Fitting a helical minibinder to a DUF2118 protein

A surface of strands and loops that mixes aromatic rings, aliphatic side chains and charges poses an awkward chemical problem. A binder gains by covering the greasy parts, but it pays for any polar group it takes out of water and leaves without a partner. The target here, a DUF2118 domain-containing protein from Thermoprotei, presents such a surface. All structures and binding effects below come from computation, not measurement.

Target sequence: MERELRKGFPYIAVSSRCVEDPDRYGKRYCVEDPGENPVVTAGCSSNCSDCYVEVPYEEAEQLIMGSGVIKCGFIIMWEGSDQCLLVREGVAAHNIEIEGYRVYGIVSEGESVTKGDRIAYIVTGKGEVRTVRSSFAGVVAYAAQKPESKPEKLLLIIIGGENVRRARILGTR

Starting binder: QDEEDFEEEIREVERKLRRLRKELKSGKFSSKFRYFLRRKIAEFSELLRDLKRQLERKRRKRKQ

Backbone model:
């Protein structure tokens, strides 16, 4: 593996149907998903039937996280990359909330994990370090640290790899 | 046994720190993201110190 990675900040867009006032948010993306090869295009023309809108990353948690399923489709994108991950509404998801006096997340959006893989470290109030390992296999589709929380918390959403669609964003500026 | 487990975790955190430092030195990211990387390096450096202290505690208990 030679390089590299364009590992800027992740960005998220959610289906506009899930947002009460989508005109207040950021850039839009049109998704055409005929089954095998989804197409994601920057911007939503009048002909777009499935428009997604960029929202602040931390606000997306409440929009996408259901009880055991993804309740709102979303796209994960990265600064400096035209690659994205598309996740549909209704796919099964494992929500893992990790908490401790301090929490150190070690996996990121787009990474694959297997059962037993390290996903975080926690430090207890007594200074003991504990390793958190995944109980699930899949792809990390969303990761959010909650630094203002006491105790500290990290949310990971893991979905089966068959439910993560990879696409290129066309028409970027 | 326990020492081996902590030694393995120390090596894992050291690998993570090397990757973060390499990314920071690459110069490929915005100033805002480079600041984020520096914060992550500081965080994992603190974790490494905590792991080393925990290893030392295990070594002292073994000597009893």
């Amino acid at each position: 593996m030679e390089r590299e990675l364009r590992k800027g900040f992740p960005y998220i867009a959610v289906s506009s149907r899930c947002v009460e006032d989508p005109d207040r948010y950021g850039k839009r993306y049109c998704v055409e998903d005929p089954g095998e090869n989804p197409v994601v295009t920057a911007g939503c023309s009048s002909n777009c039937s499935d428009c997604y809108v960029e929202v602040p990353y931390e606000e997306a948690e409440q929009l996408i996280m259901g009880s055991g399923v993804i309740k709102c489709g979303f796209i994960i994108m990265w600064e400096g990359s035209d690659q994205c991950l598309l996740v549909r509404e209704g796919v099964a998801a494992h929500n893992i909330e990790i908490e401790g006096y301090r929490v150190y997340g070690i996996v990121s959006e787009g990474e694959s994990v297997t059962k037993g893989d390290r996903i975080a470290y926690i430090v207890t109030g007594k200074g003991e370090v504990r390793t958190v390992r995944s109980s699930f296999a899949g792809v990390v589709a969303y990761a959010a640290q909650k630094p203002e929380s006491k105790p500290e918390k990290l949310l990971l959403i893991i979905i089966g790899g068959e439910n993560v669609r990879r696409a290129r964003i066309l028409g970027t500026r | 046994q326990d020492e081996e487990d902590f030694e393995e975790e120390i090596r894992e955190v050291e690998r993570k720190l090397r990757r973060l430092r390499k990314e920071l030195k690459s110069g490929k990211f915005s100033s805002k993201f480079r600041y984020f990387l520096r914060r992550k390096i500081a965080e994992f450096s603190e974790l490494l110190r905590d792991l080393k202290r925990q290893l030392e505690r295990k070594r002292r208990k073994r000597k009893q």

The binder has 64 residues, forming two helices joined by a loop. Its first helix sets glutamates against the target's Arg118 and Arg133. Its second lays Phe33 and Phe36 on the target's Phe9, and Phe44 and Leu47 on the strands around the target's Tyr104. Each trial edits the baseline, meaning the best design so far.

Trial 1 changes lysine 22 to arginine in the first helix, and lysine 40 to phenylalanine and aspartate 50 to leucine in the second. Predicted affinity is about the same, so the baseline stays. Arg22 gains a salt bridge to the target's Glu2, while Leu50 gives up one to the target's Arg102 and finds little packing in return. The two effects may cancel.

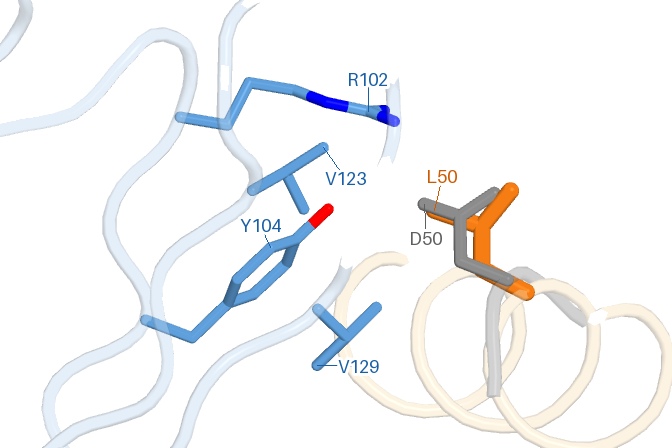
Aspartate 50 to leucine, with the old side chain gray, the new one orange, and target Arg102, Tyr104, Val123 and Val129 blue. The close-ups each come from a single predicted structure, whose polar contacts are dashed; a bond that most other predictions lack is treated as absent in the text.

Trial 2 combines arginine 19 to serine and glutamate 23 to phenylalanine, both in the first helix, with lysine 40 to phenylalanine. The set is computed to be strongly unfavorable, and no reliable bound arrangement emerges. The old contacts do not explain this: among the three, only Glu23 even grazes the target, at Lys7.

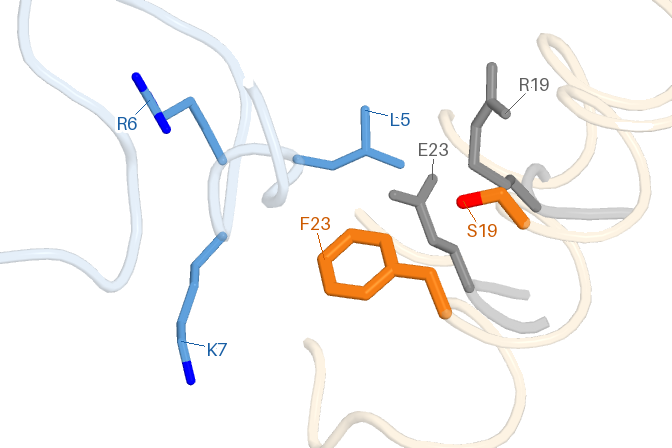
Glutamate 23 to phenylalanine and arginine 19 to serine, with target Leu5, Arg6 and Lys7.

Trial 3 takes glutamate 9 to leucine and valine 13 to isoleucine in the first helix, and glutamate 46 to asparagine in the second. Predicted affinity is much lower. Leu9 still rests on the target's Tyr121, but cannot keep glutamate's hydrogen bond to it or the salt bridges to target Arg118 and Arg133. Ile13 loses contact, Asn46 forfeits a salt bridge to target Arg102, and the binder shifts. Losing these polar anchors plausibly lets it slide.

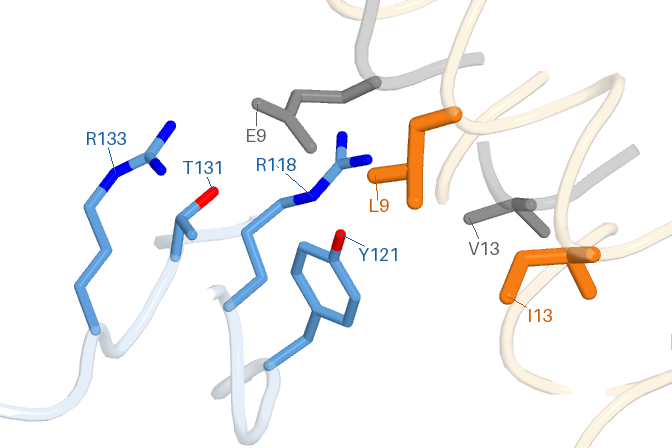
Glutamate 9 to leucine and valine 13 to isoleucine, with target Arg118, Tyr121, Thr131 and Arg133.

Trial 4 edits the second helix: glutamate 46 to aspartate, leucine 47 to serine and aspartate 50 to tyrosine. This is computed to be highly unfavorable, leaving the binder's placement uncertain. In the baseline, Leu47 lies against the target's Tyr104, Tyr121 and Val129. A small polar serine probably suits that patch poorly, though both salt bridges to target Arg102 are also at risk.

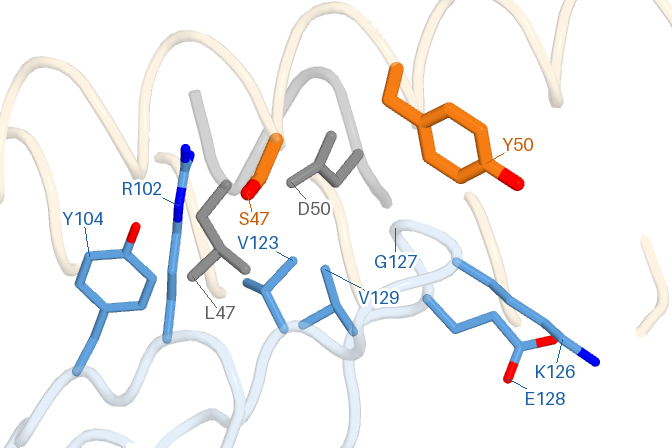
Leucine 47 to serine and aspartate 50 to tyrosine, with target Arg102, Tyr104, Val123 and Val129.

Trial 5 changes glutamate 8 to histidine and glutamate 12 to tyrosine in the first helix, and serine 30 to glycine in the loop. Predicted affinity hardly moves, and the edits are dropped. Both glutamates lose their salt bridges to the target's Arg118, but Tyr12 leans on that arginine and on target Ile106, perhaps making up the difference.

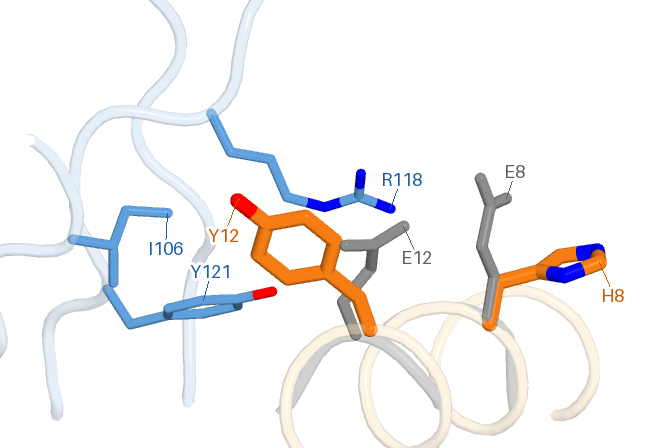
Glutamate 12 to tyrosine and glutamate 8 to histidine, with target Ile106, Arg118 and Tyr121.

Trial 6 makes three second-helix edits: phenylalanine 33 to tryptophan, leucine 47 to asparagine and aspartate 50 to glutamate. Predicted affinity is far lower, with no dependable model of the complex. Phe33 normally fits against the target's Lys7, Gly8 and Phe9. A larger ring might crowd that loop, or a polar residue at binder position 47 might be the trouble.

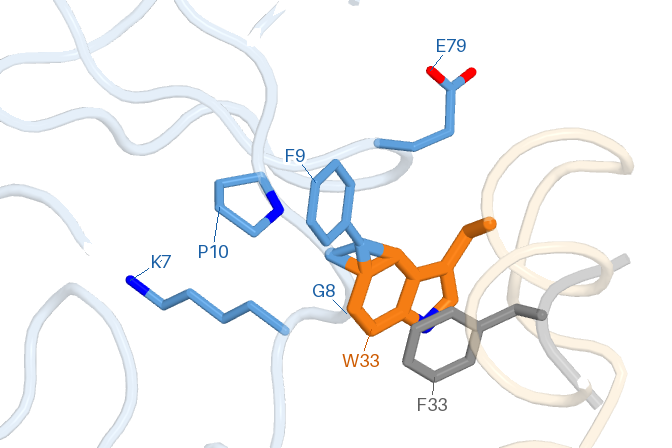
Phenylalanine 33 to tryptophan, with target Lys7, Gly8, Phe9, Pro10 and Glu79.

Trial 7 pairs glutamate 9 to asparagine with two loop edits, lysine 28 to leucine and phenylalanine 29 to proline. The combination is computed to be favorable and becomes the baseline. Asn9 trades salt bridges for hydrogen bonds to the target's Arg118, Tyr121 and Thr131. An amide both donates and accepts, which may suit these mixed partners. Meanwhile Leu28 settles on target Lys7 as Pro29 largely lets go, so the credit cannot be assigned to one edit.

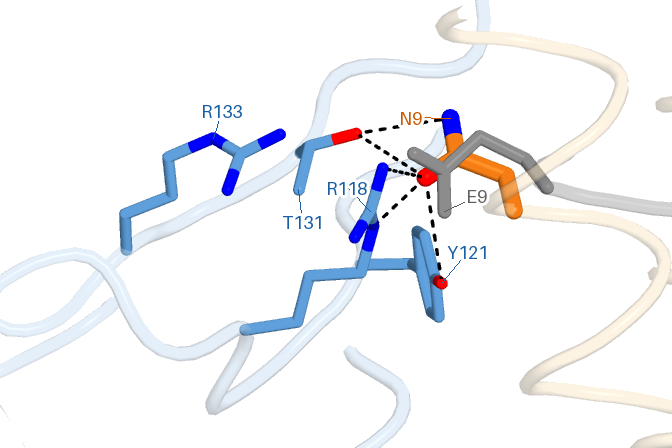
Glutamate 9 to asparagine, with target Arg118, Tyr121, Thr131 and Arg133.

Trial 8 changes glutamate 8 to methionine and, in the second helix, phenylalanine 44 to tyrosine and leucine 51 to phenylalanine. Predicted affinity comes out much lower. Met8 loses the salt bridge to the target's Arg118. Yet Tyr44 hydrogen bonds to the backbone of target Gly105, and Phe51 meets target Tyr121 and Val129, so the contacts do not readily explain so large a drop.

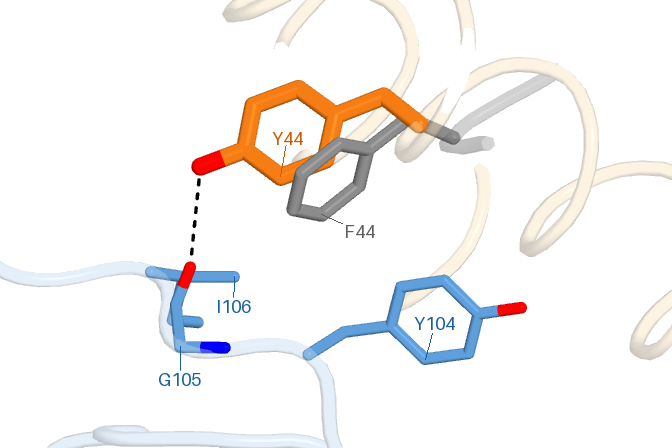
Phenylalanine 44 to tyrosine, with target Tyr104, Gly105 and Ile106.

Trial 9 takes glutamate 12 to isoleucine, lysine 40 to phenylalanine and glutamate 43 to arginine. Predicted affinity is higher, and all three enter the baseline. From the second helix, Arg43 stays against the target's Tyr104 while adding a salt bridge to its Glu152 and a hydrogen bond to its Val103 backbone. A long, positive side chain seems well matched to this spot. Ile12 may also help by resting on target Arg118, whereas Phe40 makes no lasting contact.

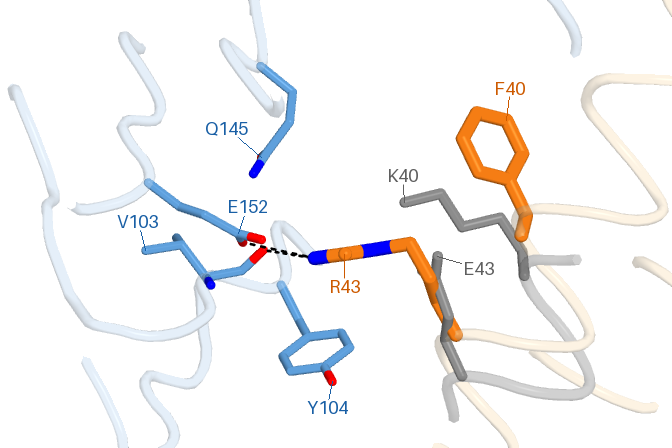
Glutamate 43 to arginine and lysine 40 to phenylalanine, with target Val103, Tyr104, Gln145 and Glu152.

Trial 10 tries asparagine 9 to serine, glutamate 23 to phenylalanine and phenylalanine 44 to tyrosine. Predicted affinity is essentially unchanged, and the baseline stands. Ser9 keeps only the hydrogen bond to the target's Tyr121, and Phe23 loses a salt bridge to its Arg6. Tyr44 may compensate by bonding to target Gln145 and the Gly105 backbone. Tyrosine thus appears tolerable here, at least in this company.

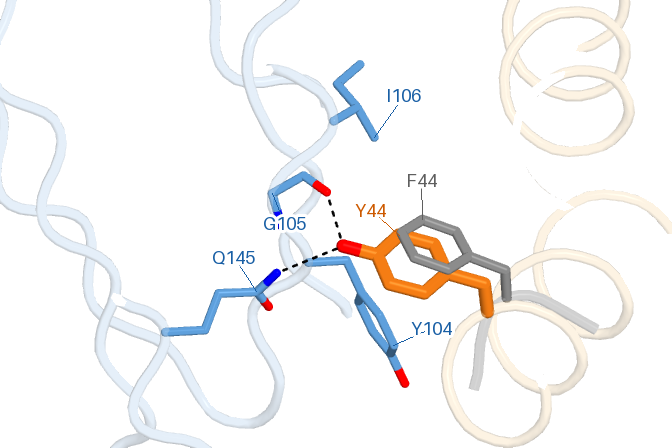
Phenylalanine 44 to tyrosine, with target Tyr104, Gly105, Ile106 and Gln145.

Trial 11 changes leucine 20 to alanine in the first helix, and serine 31 to proline and serine 45 to threonine in the second. These edits are computed to be favorable together and are carried forward. None of the positions holds a steady target contact before or after, but the binder's Lys16 now lies against target Ile106 and hydrogen bonds to its backbone. The effect looks indirect, perhaps through how the helices sit, since proline often fits well at a helix's start.

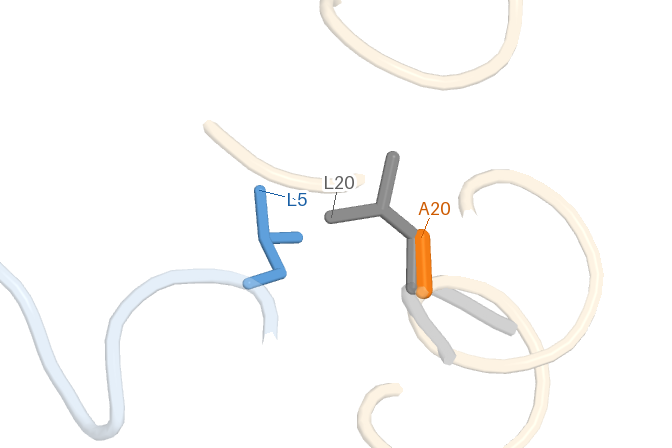
Leucine 20 to alanine, with target Leu5.

Trial 12 edits the first helix: aspartate 5 to glutamate, arginine 19 to serine and glutamate 23 to phenylalanine. The result is computed to be neutral and is not kept. The longer Glu5 swaps the target's Arg118 for its Thr131 and Arg133, possibly an even trade. Ser19 touches target Glu2, and Phe23 covers target Leu5 and Arg6. Both also appear in trial 2, suggesting that their effect depends on context.

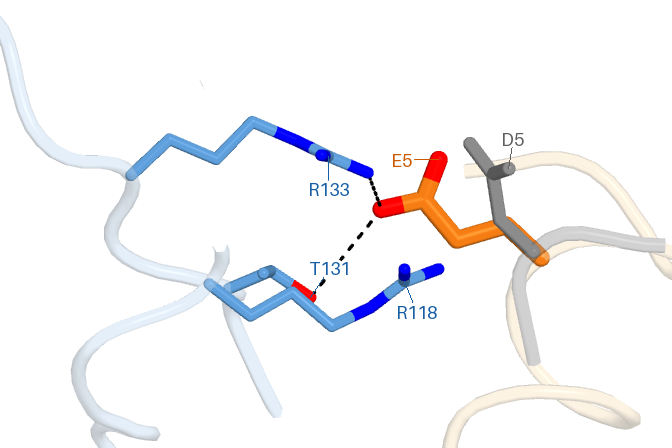
Aspartate 5 to glutamate, with target Arg118, Thr131 and Arg133.

Trial 13 brings arginine 19 to tyrosine, alanine 20 to methionine and leucine 47 to alanine. Predicted affinity is sharply lower. Ala47 reaches the target's Tyr104 but no longer its Tyr121 or Val129, and the binder's Phe44 and Leu51 lose some packing too. Tyr19 finds target Arg6, while Met20 has no steady partner. An underfilled hydrophobic patch is a likely cause.

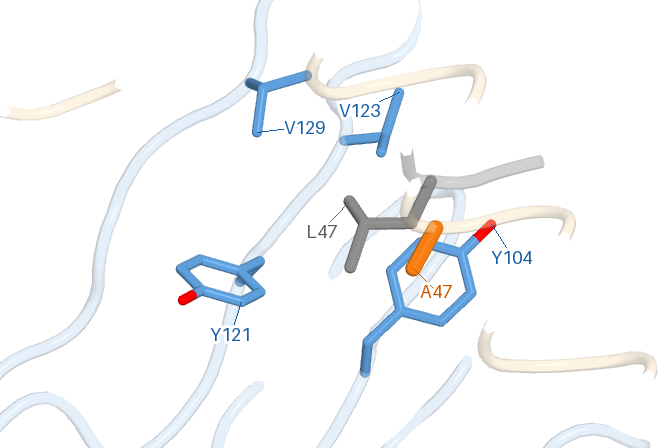
Leucine 47 to alanine, with target Tyr104, Tyr121, Val123 and Val129.

Trial 14 changes leucine 37 to tyrosine, leucine 47 to valine and glutamine 54 to leucine, all in the second helix. It is computed to be very unfavorable, and the binder cannot be placed with confidence. Valine is hydrophobic but may be too short. Leucine also lacks the amide with which Gln54 can bond to the target's Val129 backbone. Leu37 has no steady target contact to lose.

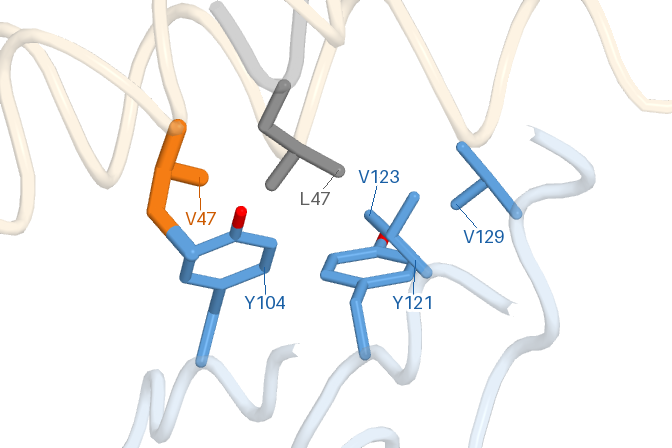
Leucine 47 to valine, with target Tyr104, Tyr121, Val123 and Val129.

Trial 15 takes phenylalanine 6 to valine, asparagine 9 to histidine and lysine 16 to valine. Predicted affinity is far lower, and the bound geometry is uncertain. In the baseline, all three hold the first helix to the target: Phe6 at its Val129, Asn9 around its Tyr121, and Lys16 at its Ile106. Shorter valines and a bulkier histidine could disturb each attachment.

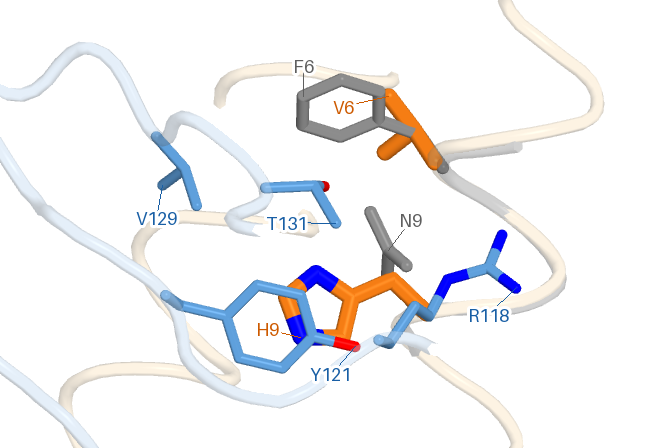
Asparagine 9 to histidine and phenylalanine 6 to valine, overlaid on the baseline's pose, with target Arg118, Tyr121, Val129 and Thr131.

Trial 16 combines arginine 19 to histidine, phenylalanine 36 to tryptophan and leucine 47 to methionine. It is computed to be unfavorable. His19 stays clear of the target, and Trp36 retains the contact with its Phe9. Met47 reaches target Tyr104 and Tyr121 but misses Val129, suggesting that leucine's branched shape fits better.

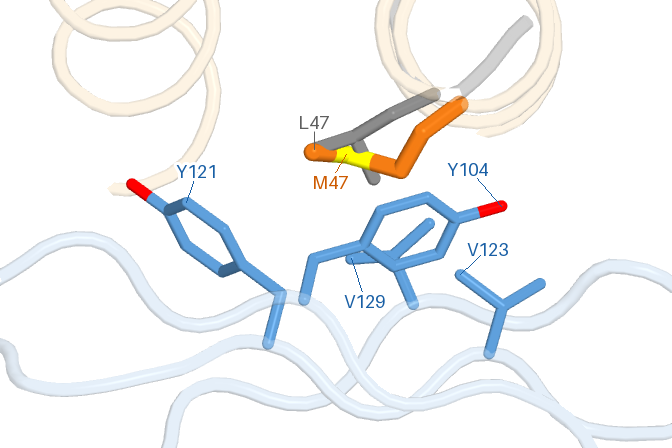
Leucine 47 to methionine, with target Tyr104, Tyr121, Val123 and Val129.

Trial 17 changes glutamate 23 to aspartate, lysine 32 to arginine and arginine 43 to tyrosine. Predicted affinity is lower. Tyr43 only brushes the target's Tyr104 and loses the links to its Val103 and Glu152. Early in the second helix, Arg32 adds a salt bridge to target Glu79, apparently too little to compensate, and the binder's Ser30 loses its hydrogen bond there. Asp23 remains marginal.

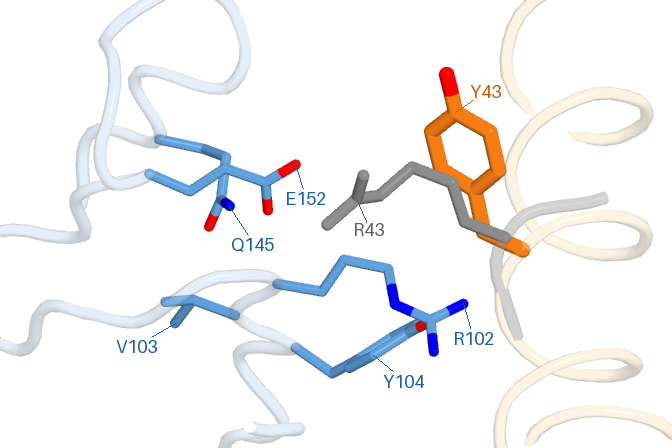
Arginine 43 to tyrosine, with target Arg102, Val103, Tyr104, Gln145 and Glu152.

Trial 18 takes asparagine 9 to alanine, proline 29 to methionine and lysine 32 to isoleucine. The set is computed to be unfavorable. Ala9 still touches the target's Tyr121, but its methyl group cannot hydrogen bond. Ile32 loses contact with target Phe9, and Met29 adds none from the loop. Either loss could contribute.

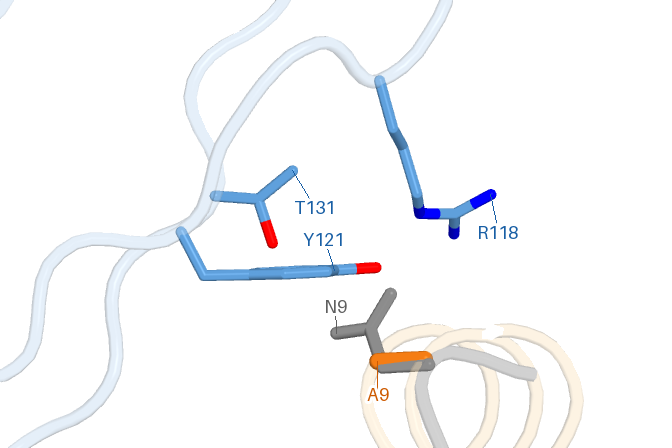
Asparagine 9 to alanine, with target Arg118, Tyr121 and Thr131.

The best design overall is the baseline from trial 11, carrying the edits of trials 7, 9 and 11. Its predicted affinity is much higher than the starting binder's, and its interface is modelled with confidence.

Final binder: QDEEDFEENIRIVERKLRRARKELKSGLPSPKFRYFLRRFIARFTELLRDLKRQLERKRRKRKQ

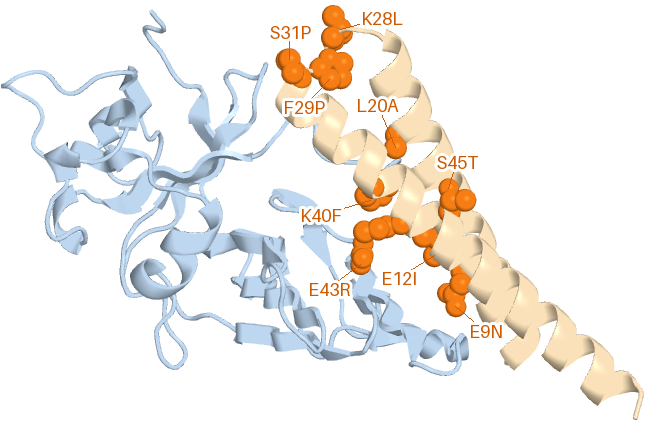
The final complex, with the target pale blue, the binder pale orange and side chains that differ from the start as orange spheres.

Because the edits come in groups, lessons about single positions remain inferences. The predictions favor a hydrophobic second helix centered on Leu47, which spans the target's Tyr104, Tyr121 and Val129. The binder's Phe44 and Leu51 flank it, while Phe33 and Phe36 cover target Phe9. Around this core, the predictions favor well-placed polar groups: a compact hydrogen-bonding residue such as asparagine at binder position 9, and arginine at 43 to reach target Glu152 and the Val103 backbone. The binder's Lys16 and Gln54 satisfy other target backbone groups, and an acid at position 5 pairs with a target arginine.

The predictions argue against making binder position 47 smaller or polar, and even methionine appears an imperfect substitute. They also disfavor designs with a nonpolar side chain or histidine at position 9, or with tyrosine in place of the charged, far-reaching Arg43.